Substitutions in a nanobody against RelE

The target was the bacterial addiction module toxin RelE: MTYRVLLKKNASKQFASLSEKDQKRVLASLNELRVHPYAGKKLHGDLQGLWSIRVWPYRIIYTVEKKIVTVTVVSIGDRKNIYKKLKSYCSKCG

The starting nanobody, numbered sequentially along its chain: QVQLQESGGGLVQAGGSLRLSCAASGHISDISAFGWFRQAPGKEREFVGAINWDDGSTSYADSVKDRFTISRDNAKNTVYLEMNNLKPEDTAVYYCAASLIIGVFPRIPGLYTYWGQGTQVTVSS

Co-folded model of the target and the binder:
């Protein structure tokens, strides 16, 4: 079963800001999520409901909605900044 | 794997029209969107327009809006770029691209996994 992978507005902007080399590395990981949506690490606590997959030095933060067979990428960024922003933006996520 | 082949390029006078075709083959069931890009000599690759394969919705760069139309033929697995009222500044190599990922900003080339070889469009004064 193949999932649709959707990049939200902020994730698309973050993707666009990456170098061409890093965009290729991140795209490969996004394509992996189409087949293996649960390949990342499930997040807990304030970030419950989110998943994280690593493309060093970046993290890809996403949700999986099994009912509509969709992975939604919420954020792409380095580890130091990405979790702080998620806690400030999404009360349901955390 | 997906292969894309553009055709329909050529020389046309300003004010004229041209239709480009992009034939897709291979494992095309996973494609979420097709995009058209162009690159003039010495310039960066530029977004022209895109079509979402699920709902057929289209988006266009401002410079080509109302002059260019993207359409599709599902039976032939082919995407078209109909270019009207062509201008010398439309001269470029035109590329078809396909994405497995649905993005809010279809203009980002890095979201497209598959690319065609390109077809030259030249608009003379």

Every structure and every effect of a sequence change described here was inferred by computer prediction, not measured.

The first trial put glutamate in place of Ile102, in the nanobody's CDR3 loop, and this was predicted to be beneficial. Isoleucine had rested against the target's Arg4 and Leu6 while its backbone hydrogen-bonded to that of Val5 and Leu7. Glutamate kept that strand pairing and the Leu6 contact, and added a salt bridge to Arg4, the likely source of the gain. This design became the parent, the running best on which trials were built.

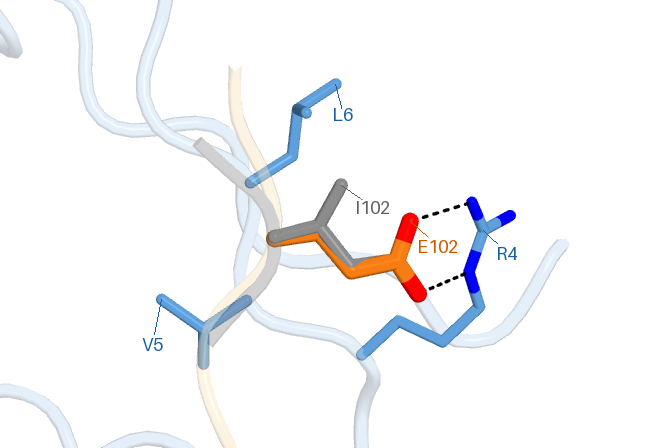
Glutamate in place of Ile102 near Arg4, Val5 and Leu6, with the old side chain gray, the new one orange and target residues blue. Throughout, dashed lines are the polar contacts of just the one model drawn; the text follows the consensus of the predictions, so the two can differ.

Next came isoleucine in place of Leu100 and leucine in place of Ile101, a pair predicted to bind far more weakly. Both original CDR3 residues had leaned on the target's Arg34, with Ile101 also reaching Val5 and Leu30. The variant had no reliable docking position. Since these side chains are isomers, shape probably mattered as well as hydrophobicity.

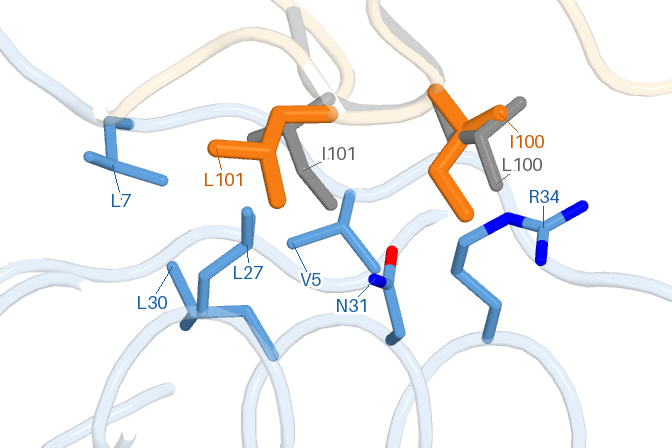
Ile100 and Leu101, overlaid on the parent's pose, near target Val5, Leu30 and Arg34.

Threonine in place of Ile101, with tyrosine in place of Phe105, was predicted to be strongly deleterious. Phe105, also in CDR3, had lain against the target's helix at Ser12. Both substitutions brought a hydroxyl to a nonpolar side chain's site, but with the pose now uncertain, neither could be singled out.

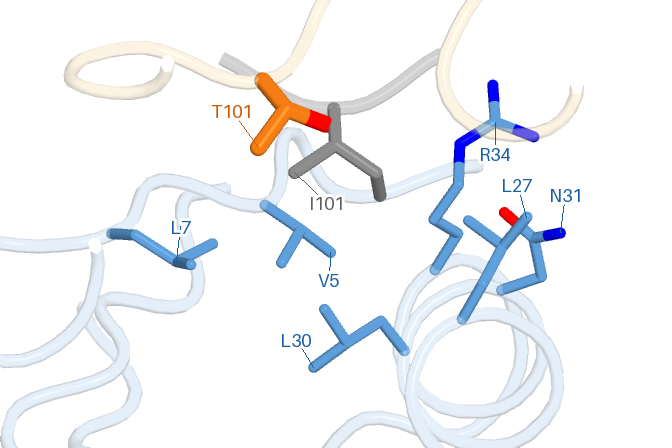
Threonine in place of Ile101 near target Val5, Leu30 and Arg34.

With glutamate in place of Leu100 and phenylalanine in place of Leu111, predicted binding was much weaker. The leucines had met the target's Arg34 and Phe15, respectively. An acid beside arginine and a ring beside a ring look plausible on paper, yet no dependable complex emerged. The parent stayed as it was.

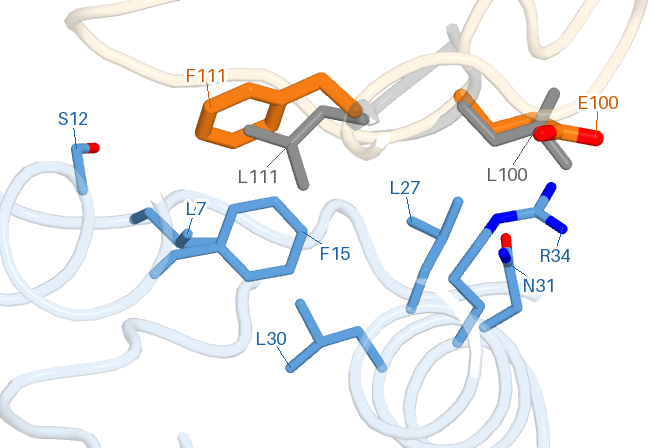
Glu100 and Phe111 near target Phe15, Leu30 and Arg34.

Serine in place of Gly110 was predicted to be deleterious. This CDR3 glycine had only grazed the target's Phe15, Gln23 and Leu27, whereas serine made a hydrogen bond to Gln23. That added bond did not explain the decline; perhaps the loop needed glycine's small size or backbone freedom.

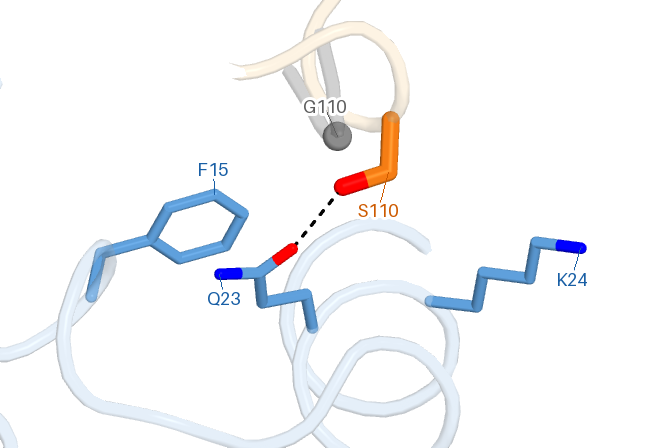
Serine in place of Gly110 near target Phe15, Gln23 and Lys24.

Valine in place of Thr113, late in CDR3, was predicted to bind far more weakly. Threonine had just brushed the target's Leu27 and Asn31, yet the variant could not be placed with confidence. Valine is nearly the same shape, with a methyl where threonine has a hydroxyl, so that polar group seemed more important than its light contacts suggested.

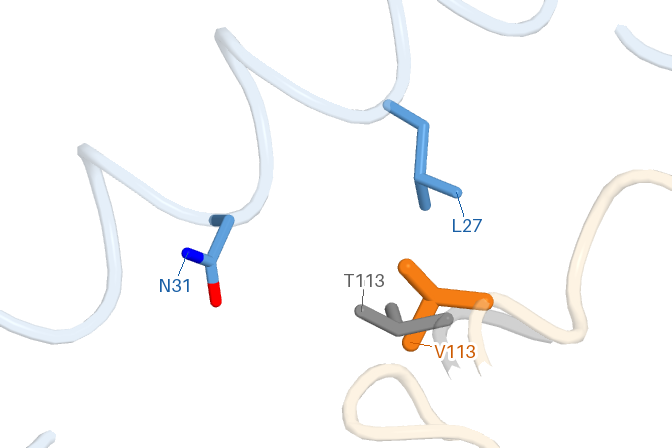
Valine in place of Thr113 near target Leu27 and Asn31.

The following trial combined arginine in place of Ile101 with valine in place of Thr113, and was predicted to be highly deleterious. A positive charge would be poorly suited to the target's Val5, Leu30 and Arg34. However, Val113 alone had already unsettled the pose, so its loss here said little about arginine.

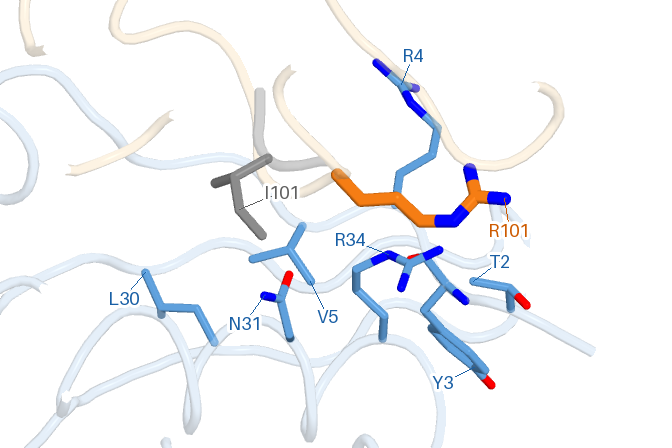
Arginine in place of Ile101, overlaid on the parent's pose, near target Val5, Leu30 and Arg34.

For serine in place of Asp30, in CDR1, and phenylalanine in place of Ile101, the prediction was much weaker binding. Aspartate had formed a salt bridge with the target's Arg34, right beside Ile101. The pair removed that charge and added a bulky ring, and either might have caused the uncertain docking that followed.

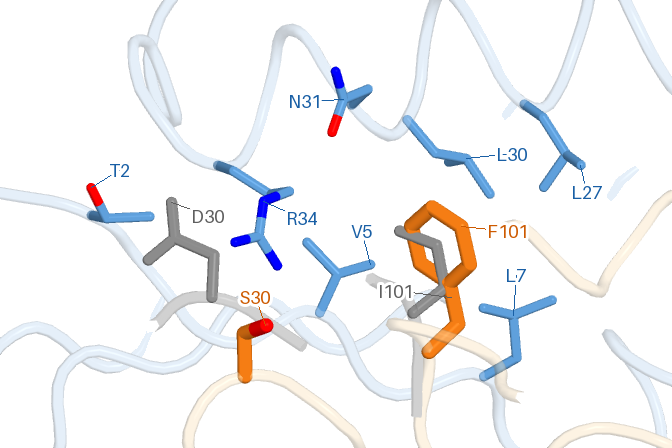
Ser30 and Phe101 near target Val5, Leu30 and Arg34.

Methionine in place of Gly110 and tyrosine in place of Leu111 were together predicted to be strongly deleterious. Both enlarged the stretch of loop facing the target's Phe15, and no credible pose remained. Crowding was a reasonable guess, given that even serine had been unfavorable at position 110.

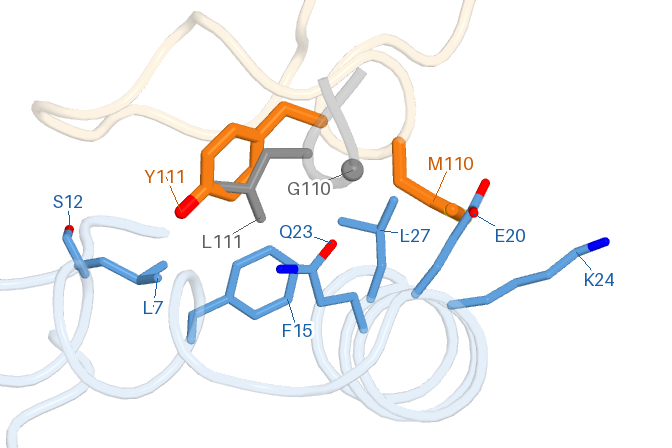
Met110 and Tyr111 near target Phe15, Gln23 and Leu27.

A variant with glutamate in place of Ile108 and leucine in place of Gly110 was predicted to bind far more weakly. In CDR3, Ile108 had covered the target's Phe15 and Ala16, a nonpolar patch with little to offer a charge. That mismatch, the loss of glycine, or both could have left the complex undefined.

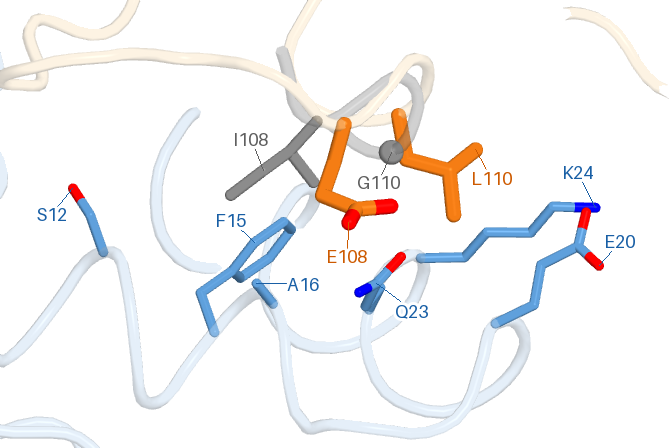
Glu108 and Leu110 near target Phe15, Ala16 and Gln23.

Glutamine in place of Ile101, alongside tryptophan in place of Thr113, was predicted to be very deleterious. One put a polar amide where the target's Val5 and Leu30 had met hydrocarbon; the other exchanged a small hydroxyl-bearing residue for a large ring. Without a trustworthy pose, their effects could not be separated.

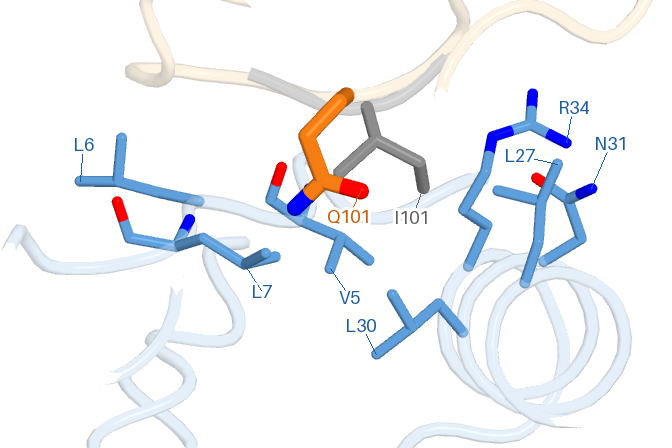
Glutamine in place of Ile101, overlaid on the parent's pose, near target Val5, Leu30 and Arg34.

Then came aspartate in place of Leu100 and isoleucine in place of Gly103, with far weaker binding predicted. Gly103 had skimmed the target's Leu6 and Leu7, just beyond the paired backbones, where a branched side chain might disturb the pairing. Aspartate meanwhile took away leucine's nonpolar surface at Arg34. The variant found no secure position.

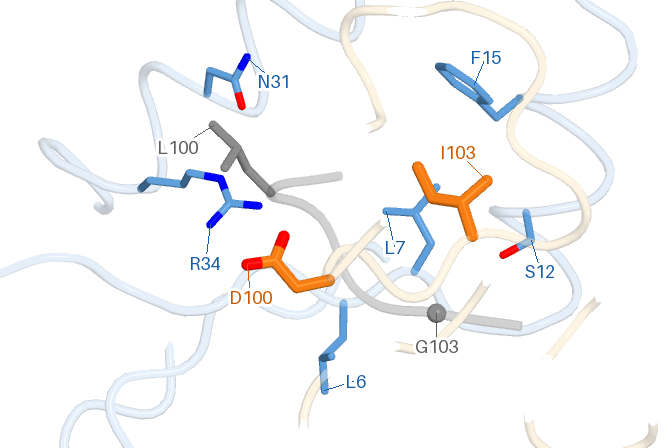
Asp100 and Ile103 near target Leu6, Leu7 and Arg34.

Aspartate in place of Leu100, now with phenylalanine in place of Ile108, was predicted to be strongly deleterious. The ring might have been too large against the target's Phe15 and Ala16. Still, every variant with an acid at position 100 had lost its pose, this one included, which cast suspicion on that charge. The parent still carried only Glu102.

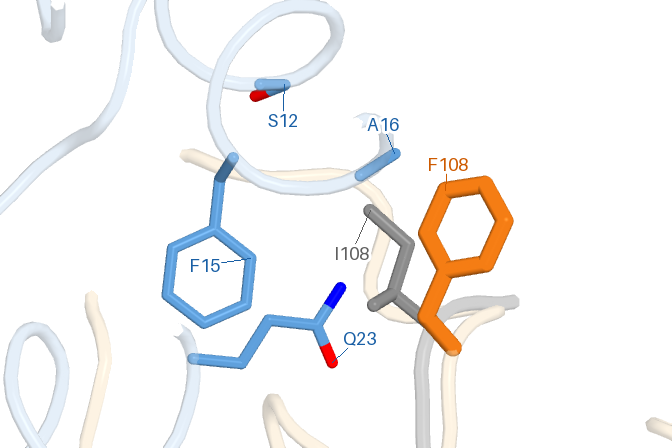
Phenylalanine in place of Ile108, overlaid on the parent's pose, near target Phe15 and Ala16.

Threonine in place of Ile108, with lysine in place of Pro109, was predicted to bind more tightly. The smaller threonine kept the contacts with the target's Phe15 and Ala16. Proline had made no lasting contact, but lysine formed a salt bridge with Glu20, and the nanobody's Ile101 now also reached the target's Leu7. The charge pair was an attractive explanation, though not tested alone. Both substitutions passed into the new parent.

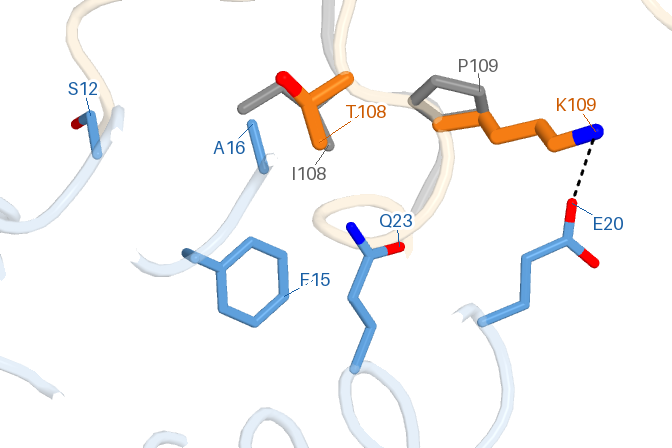
Thr108 and Lys109 near target Phe15, Ala16 and Glu20.

Valine in place of Ser32, in CDR1, and threonine in place of Ser99, in CDR3, were predicted to be beneficial. Neither position steadily touched the target before or after, so contacts did not explain the gain. These branched side chains may have helped brace the loops. Both were carried forward.

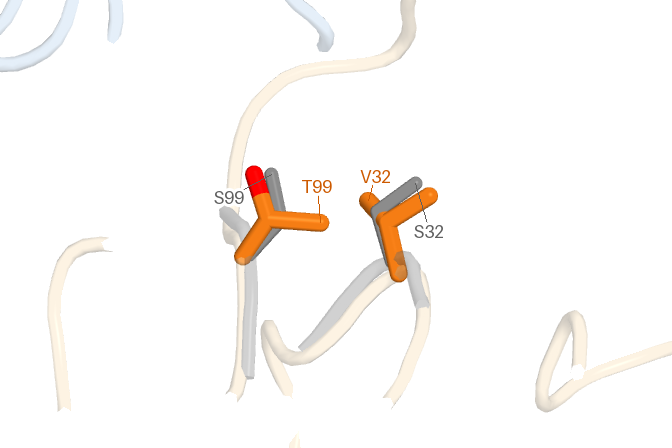
Val32 and Thr99, with no target residue near enough to draw.

Lysine in place of Tyr112 was predicted to bind much more weakly. The tyrosine had only a glancing contact with the target's Leu27, too little to account for the loss of a defined pose. Its ring may instead have supported the fold of CDR3, a job poorly suited to a flexible, charged chain.

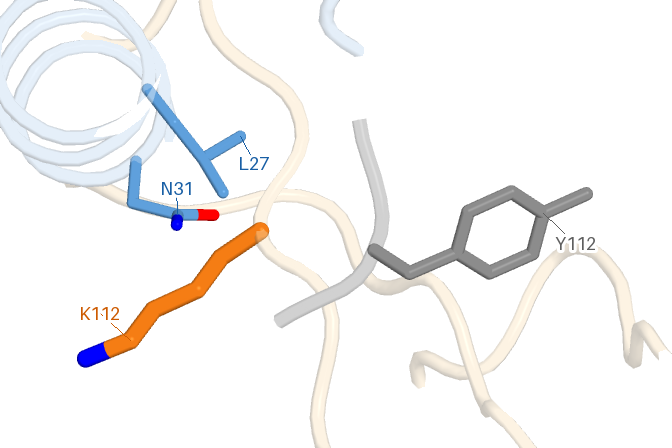
Lysine in place of Tyr112, overlaid on the parent's pose, near target Leu27 and Asn31.

With phenylalanine in place of Leu100 and aspartate in place of Glu102, the predicted effect was deleterious. The ring extended from the target's Arg34 to Leu27, Leu30 and Asn31, and aspartate preserved the Arg4 salt bridge and strand pairing. Elsewhere, the nanobody's Asp30 gained a hydrogen bond to the target's Thr2, and Ile101 reached Leu27. But the framework's Glu44 came close to the target's Glu20, and that repulsion may have offset the broader contact.

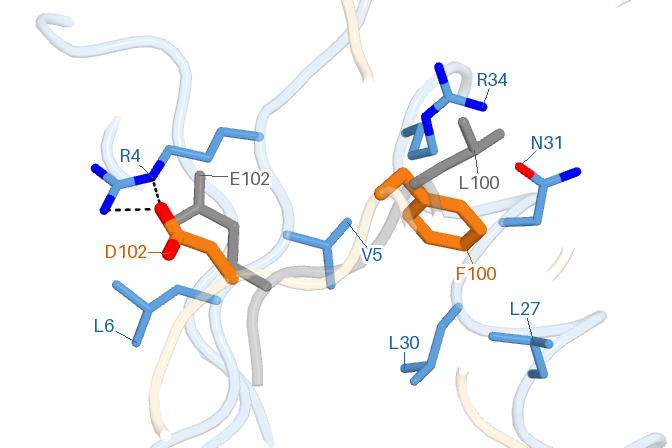
Phe100 and Asp102 near target Arg4, Leu27, Leu30 and Arg34.

Threonine in place of Lys109 and aspartate in place of Thr113 led to weaker predicted binding. In this parent Thr113 hydrogen-bonded to the target's Asn31; aspartate kept that bond and pressed against Leu27. Threonine, however, gave up the Glu20 salt bridge. The loop's Leu111 also left the target's Phe15, while Val104 reached it and the Gly110 backbone bonded to Gln23. The losses plausibly outweighed the gains.

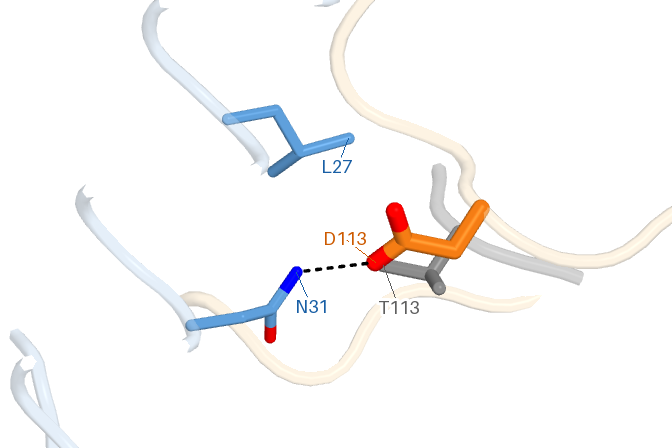
Aspartate in place of Thr113 near target Leu27 and Asn31.

Serine in place of Asp30, with valine in place of Ile31, was predicted to be neutral, and the parent was retained. Serine lost the salt bridge and scarcely touched the target's Arg34, while the nanobody's position 31 stayed off the interface. That bridge thus seemed dispensable, pointing to Phe101 as the likelier problem in the earlier Ser30 variant.

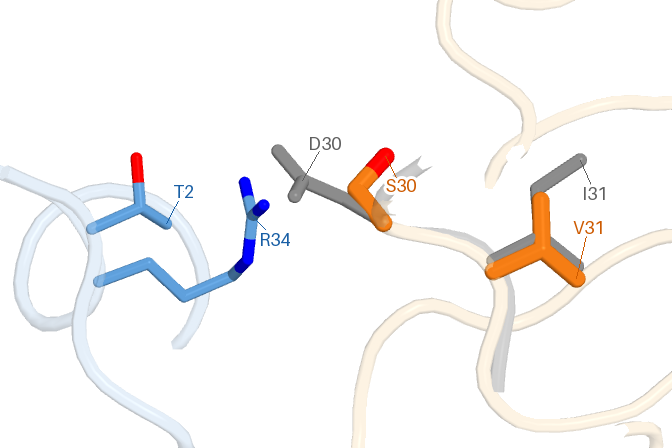
Ser30 and Val31 with target Thr2 and Arg34.

The best design carried Val32, Thr99, Glu102, Thr108 and Lys109. It had a confidently modelled interface and was predicted to bind far more tightly than the start.

Its sequence was: QVQLQESGGGLVQAGGSLRLSCAASGHISDIVAFGWFRQAPGKEREFVGAINWDDGSTSYADSVKDRFTISRDNAKNTVYLEMNNLKPEDTAVYYCAATLIEGVFPRTKGLYTYWGQGTQVTVSS

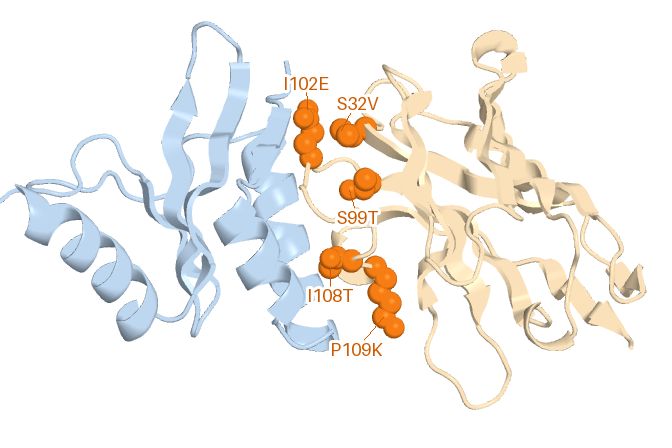
The final complex, with the target pale blue, the nanobody pale orange and the changed side chains as orange spheres.

Overall, the predictions favored a CDR3 that paired its backbone with RelE's Val5 and Leu7 and matched the nearby charges, with glutamate at position 102 for Arg4 and lysine at 109 for Glu20. They favored nonpolar packing from Leu100 on the target's Arg34, Ile101 on Val5, Leu7, Leu30 and Arg34, and Leu111 on Phe15. The nanobody's Val104 and Phe105 covered the helix around Ser12, a compact residue at 108 met Phe15 and Ala16, and a small polar residue at 113 bonded to Asn31.

The predictions also favored keeping Gly110 and Tyr112, despite their faint contacts, and avoiding valine at 113. Replacing Ile101 or Gly103, acids at 100 and rings at 111 all looked risky, although these were tried only in combinations. Extra contacts alone were no guarantee of tighter predicted binding.